# An antibody Fv against the UPF0225 protein YchJ

The target is YchJ from Flavobacteriales, possibly just one domain of it: MAHKNIHTVITPEQLMRSRYSAFVLADVDYLQLSQHSSQRLSKKEAKELKLWTKSVTWIRLEVLQTTQGLEDLETGRVEFKAHYLENSRLQVIHENSKFCKENGHWVYLEAI

The starting Fv has these chains: VH: DVQLQESGPSLVKPSQTLSLTCSVTGDSKDVPLLSWIRKFPGNRLEYMGYVSQRDNKYYNPSLKSRISITRDTSKNQYYLDLNSVTTEDTATYYCANSFFDYWGQGTLVTVSA VL: DIVLTQSPATLSVTPGNSVSLSCRASQSVNKYLHWYQQKSHESPRLLIKFANERDSGIPSRFSGSGSGTDFTLSINSVETEDFGMYFCQQLNILPTTFGGGTKLEIK

Computed backbone of the complex, before any changes:
């Protein structure tokens, strides 16, 4: 239920998993809420993201490595692979993503 | 962990519809796709298709006019219907999760007059 | 559909010896190839995913290599429990397809 209440998310990995669930469900409002304010999408970009995530079939999230507190206690990194089908072809997003706290909860900051 | 189990009749007559159920237990939220696969006598495996959590469906073109894959999320069950079967549809039928790391036990269905 | 050709069809081996099983694809499947073991009256067991990654709990004597069209499953020091059928499967393009299998049997 983490994608319904971001304040229940207490680790970078939990945030990444909640964002993956939001992609699967095309919950762009949660994706905006869980993204650092400096990276918020415009209305047009959010619409395009929703269309794209609805157009693919999500298969599996594989978390490879997590670190927390590498730079300080309020940052973390999650390396993952997200597998999906697009046009009957298997695709993968392989990312090492940085997370930080903003306004008392974890948010996605950027890919490294 | 996920457990998958196929159930249904072991004998079906030609021209009838073969109907099977896949029951998912354990952490079923980790099955974003449920696939059906069959193994013919002589060890040839054929992918049949899938249904996703969002009811996206894929059917192997070799079966497209005869196959239907559906689900009931309240029961955590998935269904295979194969219409107008012939003796060439005799096979062991499996369900499997997204990346095929979990398979059901398999159920042999014989199509015979 | 992508055709996977496995060779040899049957491989007889004395326990303790090492073997290699071949899977060749009719067109590139990149690294999207899985290997399975299937014993009589059992479901397939995933051994190697994405050409070279052992699945959890698979003994280290199993290894996979290759990419594109040519793939190999290696079993170092075959044990009696390893006898059975081995299949490759490509997952690059739907429909996903399987090879015809290699039977590994005791010599």
């Amino acid at each position: 239920m983490a994608h319904k209440n971001i304040h229940t998310v207490i680790t970078p990995e939990q945030l990444m998993r909640s964002r993956y669930s939001a992609f699967v469900l095309a919950d762009v409002d949660y994706l905006q809420l869980s993204q650092h304010s400096s990276q918020r999408l415009s209305k047009k970009e959010a619409k395009e993201l929703k269309l794209w995530t609805k157009s693919v079939t999500w298969i599996r999230l594989e978390v490879l490595q997590t670190t927390q507190g590498l730079e300080d206690l309020e940052t973390g990194r999650v390396e993952f692979k997200a597998h999906y089908l697009e046009n009957s072809r298997l695709q993968v997003i392989h990312e090492n993503s940085k997370f930080c706290k903003e306004n008392g909860h974890w948010v996605y900051l950027e890919a490294i | 962990d996920v457990q998958l189990q196929e159930s249904g009749p072991s004998l079906v007559k030609p021209s009838q519809t073969l109907s099977l159920t896949c029951s998912v237990t354990g952490d079923s939220k980790d099955v974003p796709l449920l696939s059906w696969i069959r193994k013919f006598p002589g060890n040839r495996l054929e992918y049949m298709g899938y249904v996703s959590q969002r009811d996206n469906k894929y059917y192997n073109p070799s079966l497209k006019s005869r196959i239907s894959i559906t689900r009931d999320t309240s029961k955590n069950q998935y269904y295979l219907d194969l219409n107008s079967v012939t003796t060439e549809d005799t096979a062991t039928y499996y369900c499997a999760n997204s990346f095929f790391d979990y398979w059901g036990q398999g159920t042999l269905v014989t199509v015979s007059a | 559909d992508i055709v996977l050709t496995q060779s040899p069809a049957t491989l007889s081996v004395t326990p303790g010896n090492s073997v290699s099983l071949s899977c060749r694809a009719s067109q590139s499947v990149n690294k999207y190839l899985h290997w399975y073991q299937q014993k009589s009256h059992e479901s397939p067991r995933l051994l190697i995913k994405f050409a070279n990654e052992r699945d959890s709990g698979i003994p280290s004597r199993f290894s996979g290599s290759g990419s594109g069209t040519d793939f190999t499953l290696s079993i170092n020091s075959v044990e009696t429990e390893d006898f059975g059928m081995y299949f490759c499967q490509q997952l690059n393009i739907l429909p996903t397809t399987f090879g015809g299998g290699t039977k590994l049997e005791i010599k």

The site is mostly strand surface, where Thr57, Ile59, Arg60, His83, Leu85, Arg89 and Leu90 mix hydrophobic and polar side chains. Beside it lie Val24, Thr53 and Lys54 in helices, and Val56 and Ser88 in loops. Binder residues always carry VH or VL and are numbered sequentially along each chain; all other residues are the target's. Every structure and binding outcome here comes from computational prediction, not measurement.

## VH Phe99 and VH Tyr50 on the strands

Round 1 changes VH phenylalanine 99 to tyrosine and VL asparagine 92 to tryptophan. The phenylalanine sits against Ile59, Arg60, His83 and Leu90, while the asparagine makes a main-chain hydrogen bond with Leu90. Predicted affinity is far lower, and no reliable pose emerges. Either the added hydroxyl or the bulky indole could be responsible.

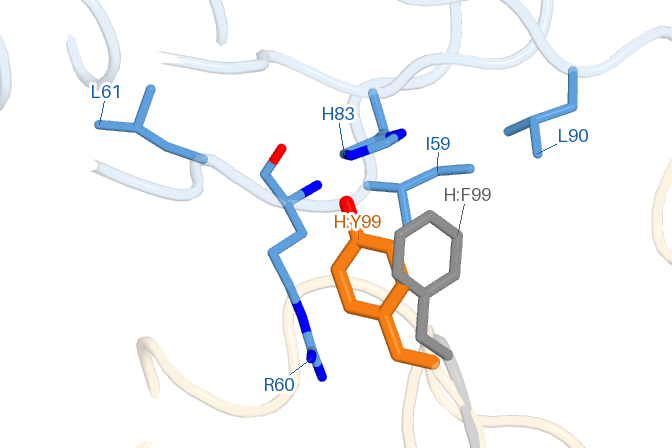
VH phenylalanine 99 to tyrosine, overlaid on the earlier pose near Ile59, Arg60, His83 and Leu90, with the old side chain gray, the new one orange and the target's residues blue. Each close-up shows one of several predicted models, with close polar atoms joined by dashes; the text goes by what most predictions agree on, which may be fewer bonds.

Round 2 takes VH tyrosine 50 to methionine, at a CDR-H2 position resting on Thr57 and Leu85. The variant is predicted to bind much more weakly and cannot be placed with confidence. A flexible chain is probably a poor substitute for a flat, rigid ring here.

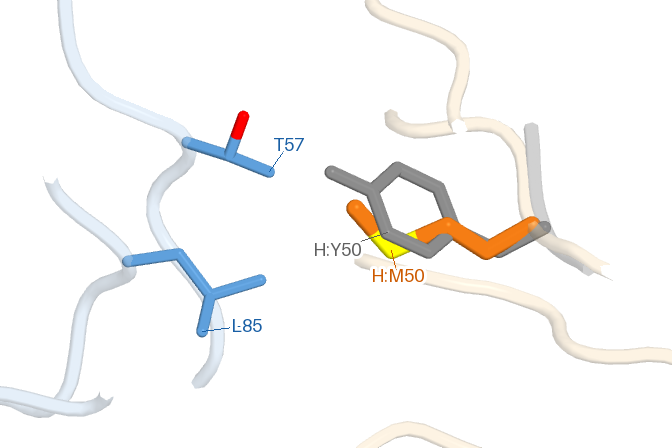
VH tyrosine 50 to methionine, beside Thr57 and Leu85.

Round 3 pairs VH phenylalanine 99 to valine with VL isoleucine 93 to valine, shortening the side chains that meet the Ile59 patch and Arg89, respectively. The predicted effect is strongly negative, and the binding mode is uncertain. Lost hydrophobic surface is a plausible cause, at either position or both.

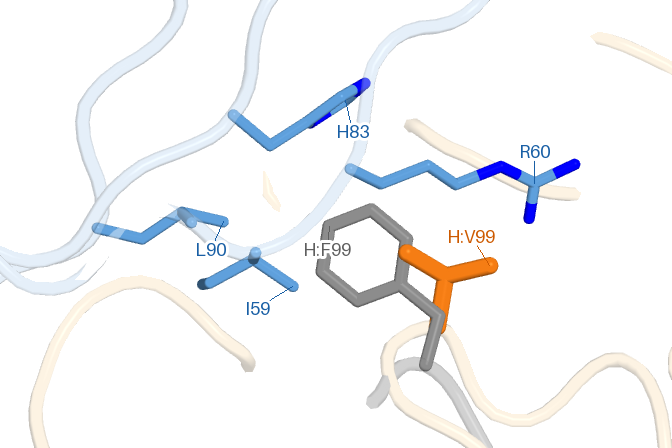
VH phenylalanine 99 to valine, with Ile59, Arg60, His83 and Leu90.

Round 4 tries VH phenylalanine 99 to histidine alone, in that same patch. This is computed to be very unfavorable, again without a dependable pose. Histidine keeps a ring but is smaller and more polar, suggesting that the spot between Ile59 and Leu90 needs a large nonpolar group.

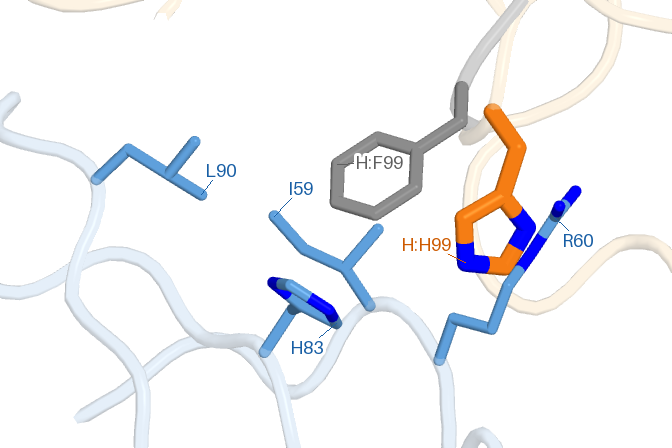
VH phenylalanine 99 to histidine, overlaid on the earlier pose among Ile59, Arg60, His83 and Leu90.

## The CDR1 and CDR2 loops

Round 5 changes VL tyrosine 32 to methionine and VL phenylalanine 50 to isoleucine, replacing rings that lie against Leu90 and His83, respectively. Predicted affinity is much lower, and the complex is poorly defined. Losing the ring against His83 may matter, but the two replacements cannot be separated.

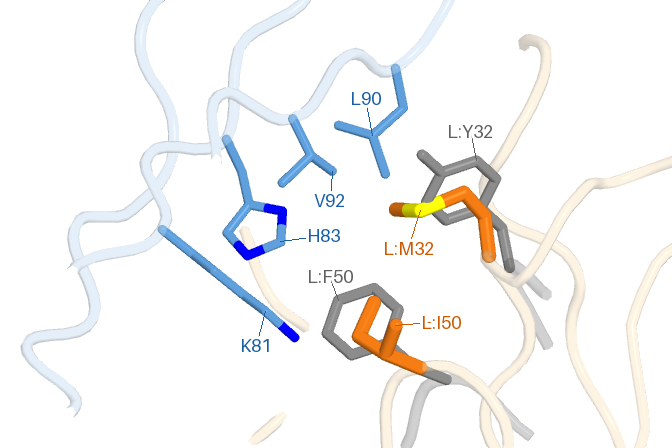
VL tyrosine 32 to methionine and VL phenylalanine 50 to isoleucine, near Lys81, His83 and Leu90.

Round 6 combines VH arginine 54 to histidine with VH asparagine 56 to phenylalanine. The arginine leans on Lys54, and the asparagine only grazes Val56 and Thr57. The pair is predicted to bind far more weakly, with no trustworthy placement. Two rings may fit badly where more flexible polar side chains stood.

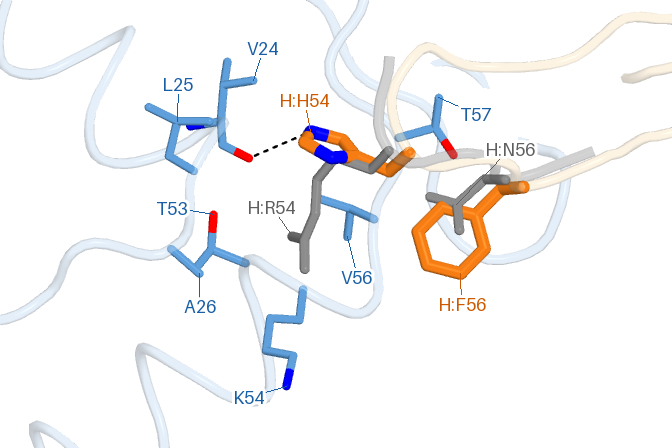
VH arginine 54 to histidine and VH asparagine 56 to phenylalanine, near Lys54, Val56 and Thr57.

Round 7 changes VH proline 32 to valine and VL tyrosine 32 to proline, residues that touch Ile59 and Leu90, respectively. Predicted affinity is higher, and this becomes the running best. Each new residue keeps its predecessor's partner, so the contacts do not explain the gain, and neither replacement can claim it alone. Evidently VL position 32 need not be aromatic.

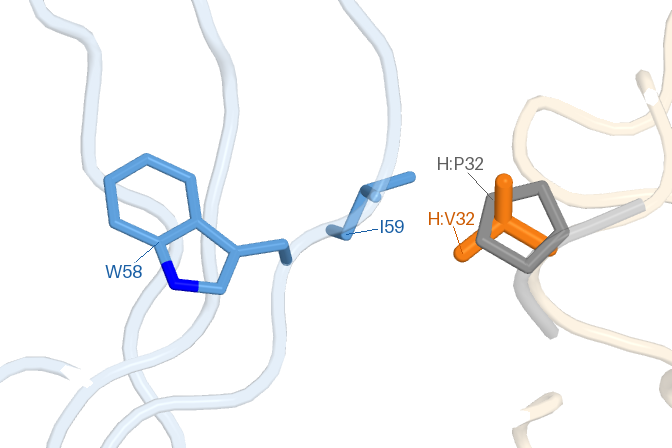
VH proline 32 to valine, beside Trp58 and Ile59.

Round 8 takes VH tyrosine 50 to threonine, where the ring now rests on Leu85. The predicted effect is heavily negative, and no pose is convincing. Threonine is probably too short to cover the leucine.

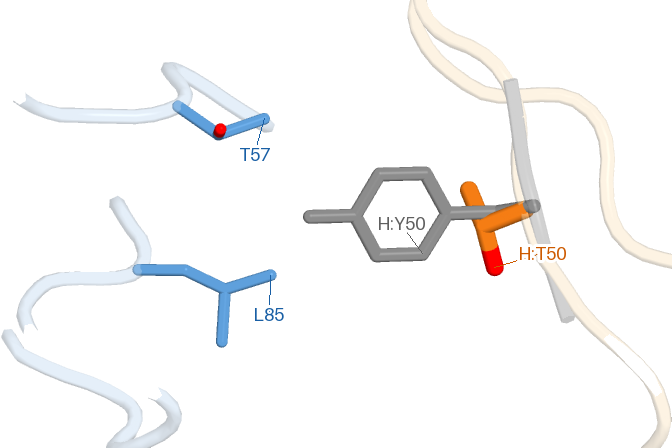
VH tyrosine 50 to threonine, overlaid on the earlier pose by Thr57 and Leu85.

Round 9 couples VH tyrosine 50 to asparagine, at the Leu85 contact, with VH aspartate 101 to arginine, at a salt bridge to Arg60. The combination is computed to be highly unfavorable and yields no reliable complex. Either could suffice, since one removes the ring and the other sets positive charge against positive charge.

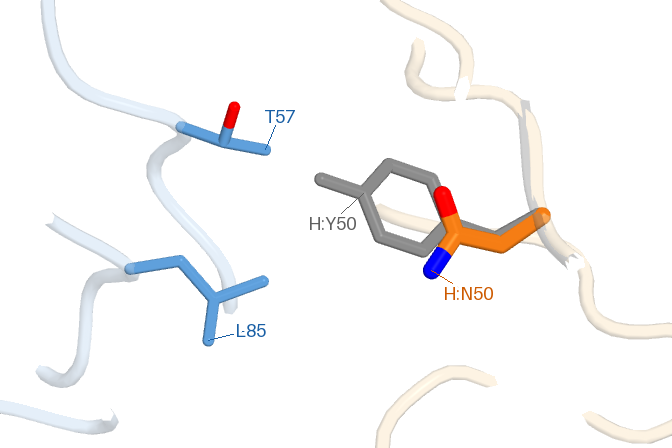
VH tyrosine 50 to asparagine, overlaid on the earlier pose by Thr57 and Leu85.

Round 10 changes VH asparagine 56 to aspartate, where the amide brushes Val56 and Thr57. The variant is predicted to bind more tightly and takes over as the running best. The aspartate hydrogen-bonds to Thr57, and VH Arg54 gains hydrogen bonds to the main chain of Val24, Thr53 and Lys54. A carboxylate is a stronger acceptor than an amide, and it may also help orient the nearby arginine.

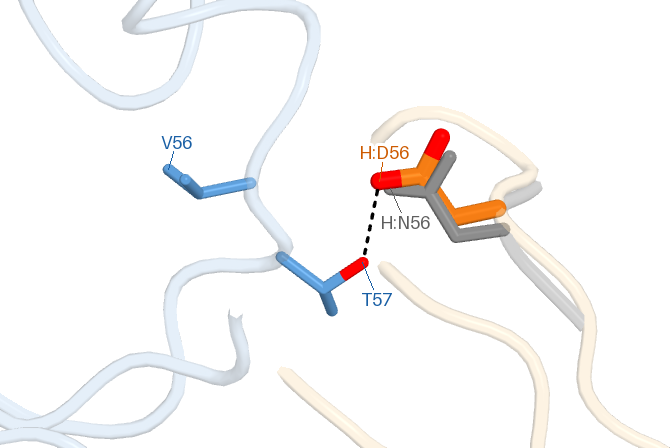
VH asparagine 56 to aspartate, beside Val56 and Thr57.

## The CDR3 loops

Round 11 takes VL leucine 94 to proline. The leucine contacts Leu85 and Ser88 and shares a main-chain hydrogen bond with the serine. Predicted affinity is far lower, with no well-defined pose. Proline has no amide hydrogen and restricts the backbone, so it could disrupt that pairing as well as the packing.

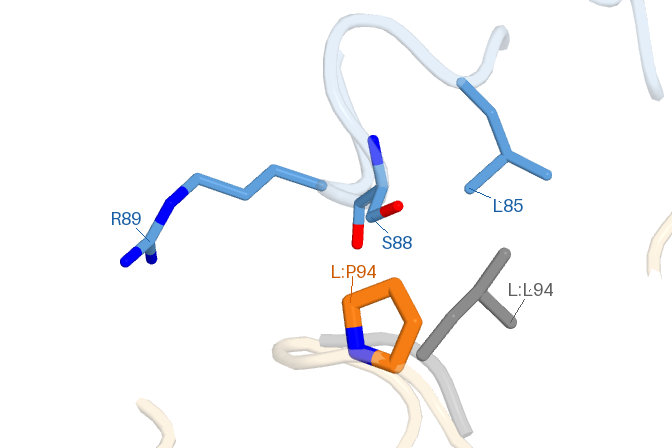
VL leucine 94 to proline, overlaid on the earlier pose near Leu85, Ser88 and Arg89.

Round 12 changes VH asparagine 97 to histidine, at a position only just reaching Arg60. The predicted effect is negative. The histidine finds no lasting partner, VH Phe99 loses Arg60 and His83, and VH Ser98 loses its hydrogen bond to the Ile59 backbone. VH Asp30 gains a salt bridge to Arg17 and VH Val32 meets Trp58, but VL Lys49 approaches the like-charged Arg60. The larger side chain seems to displace CDR-H3.

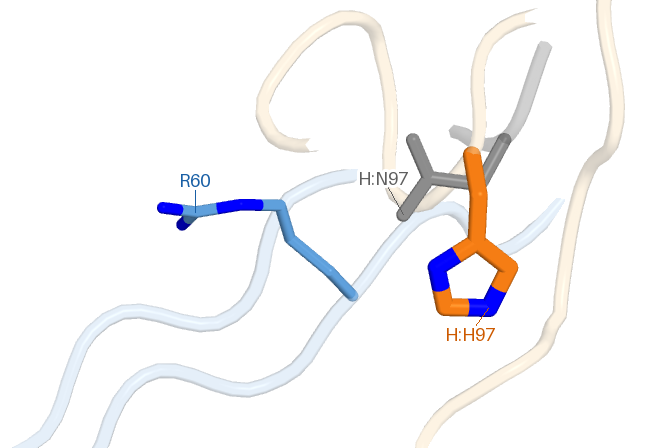
VH asparagine 97 to histidine, near Arg60.

## The VH loops around Thr57, Ile59 and Arg60

Round 13 pairs VH valine 32 to leucine, at the Ile59 contact, with VH aspartate 56 to lysine, at the Thr57 hydrogen bond. The design is predicted to bind more weakly. The leucine adds Tyr20, the lysine lies along Val56 and Thr57 without the bond, and VL Lys49 pairs with Glu62. VH Leu33 loses Ile59, while VH Arg54 trades its bonds to Thr53 and Lys54 for the Leu25 backbone. Charge reversal may unsettle the arginine, though the leucine could contribute.

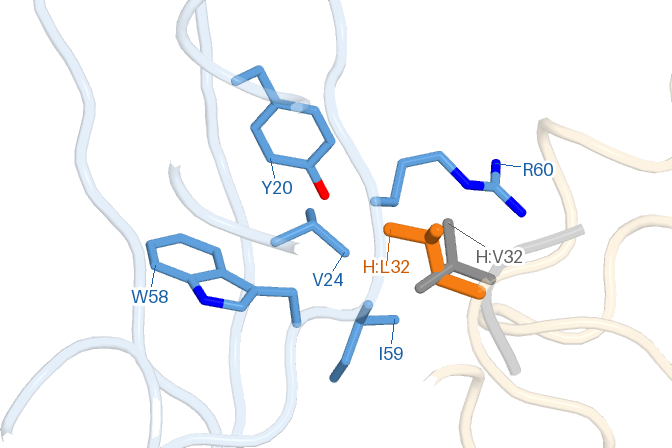
VH valine 32 to leucine, with Tyr20, Val24 and Ile59.

Round 14 tries VH aspartate 56 to proline alone, again at the Thr57 hydrogen bond. This is computed to be strongly unfavorable. Proline hardly reaches Thr57, and VH Arg54 loses its bonds to Thr53 and Lys54 along with its packing against Lys54. That supports the idea that the aspartate steadies the arginine, although proline may also distort the loop.

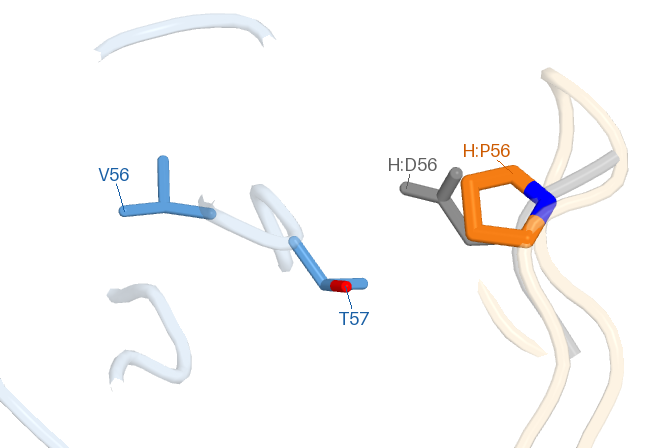
VH aspartate 56 to proline, beside Val56 and Thr57.

Round 15 changes VH aspartate 101 to asparagine, at the salt bridge with Arg60. Predicted affinity is lower. The asparagine makes only a glancing contact with Arg60, and since the two side chains are almost the same size, the charge is probably what counts.

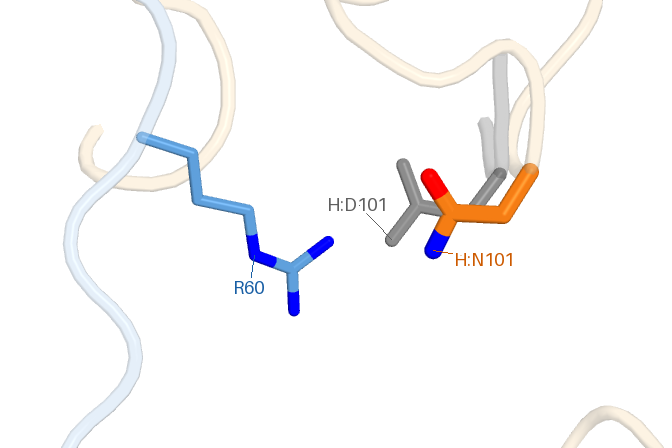
VH aspartate 101 to asparagine, near Arg60.

Round 16 takes VH valine 32 to glutamate, where the valine touches Ile59. The predicted effect is positive, giving a new running best. The glutamate keeps Ile59, lies against Arg60 and forms a salt bridge with it, although VH Ser98 loses its bond to the Ile59 backbone. Its methylenes likely preserve the packing while its carboxylate reaches the positive charge.

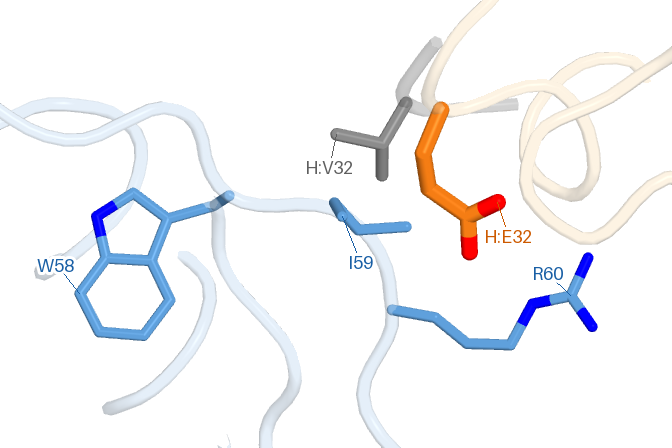
VH valine 32 to glutamate, with Trp58, Ile59 and Arg60.

Round 17 combines VH glutamate 32 to tryptophan with VH aspartate 101 to tyrosine. Both acids pair with Arg60, and the glutamate also contacts Ile59. The variant is predicted to bind more weakly. The tryptophan spreads over Tyr20, Val24 and Ile59, the tyrosine rests against Arg60, and the VH Ser98 bond returns. Apparently these gains cannot pay for the lost salt bridges.

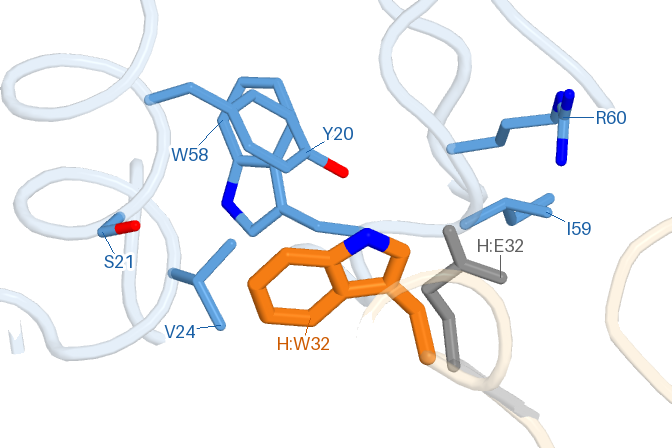
VH glutamate 32 to tryptophan, among Tyr20, Val24, Ile59 and Arg60.

Round 18 changes VH arginine 54 to serine. The arginine lies against Lys54 and hydrogen-bonds to the main chain of Val24, Thr53, Lys54 and Val56. The replacement is computed to be unfavorable. Serine keeps only a faint contact with Val24, presumably because it lacks the reach and the donors to span those backbone groups.

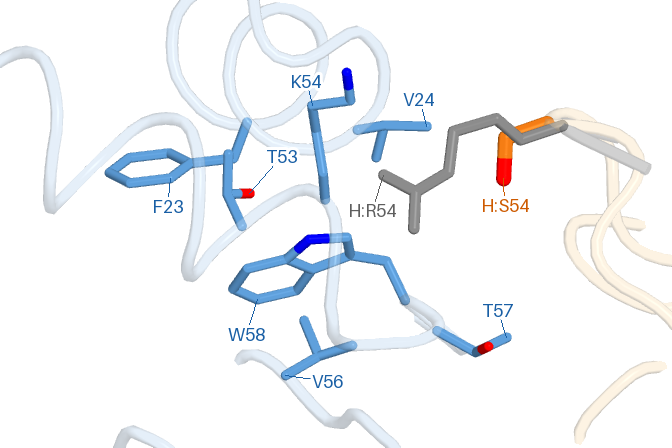
VH arginine 54 to serine, near Val24, Thr53, Lys54 and Val56.

## The interface as a whole

The best design overall comes from round 16, carrying VH Glu32, VH Asp56 and VL Pro32: VH: DVQLQESGPSLVKPSQTLSLTCSVTGDSKDVELLSWIRKFPGNRLEYMGYVSQRDDKYYNPSLKSRISITRDTSKNQYYLDLNSVTTEDTATYYCANSFFDYWGQGTLVTVSA VL: DIVLTQSPATLSVTPGNSVSLSCRASQSVNKPLHWYQQKSHESPRLLIKFANERDSGIPSRFSGSGSGTDFTLSINSVETEDFGMYFCQQLNILPTTFGGGTKLEIK

Its predicted affinity is far higher than that of the starting Fv, and its interface is modelled with confidence.

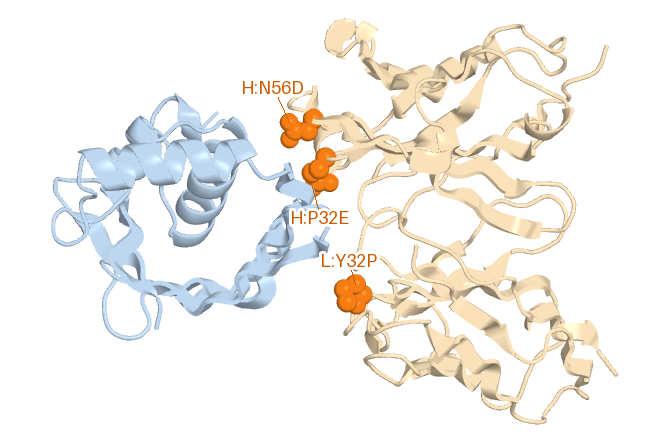
The whole final complex, with the target pale blue, the binder pale orange and the side chains that differ from the start as orange spheres.

The predictions favor a hydrophobic center with well-placed charges around it. The center wants phenylalanine at VH 99, between Ile59, Arg60, His83 and Leu90, and tyrosine at VH 50, over Thr57 and Leu85. Leucine at VL 94 supplies both packing and a backbone able to pair with Ser88. VL Phe50, VL Asn92 and VL Ile93 complete that side, though none is tested alone.

Around this center, the predictions favor acids facing Arg60, with glutamate at VH 32 and aspartate at VH 101. They also favor aspartate at VH 56 for Thr57, next to an arginine at VH 54 that reaches the target's main chain. They argue against smaller or nonaromatic residues at VH 50, a polar ring at VH 99, histidine at VH 97, proline at VH 56 or VL 94, and giving up the salt bridges to Arg60, even for more aromatic contact.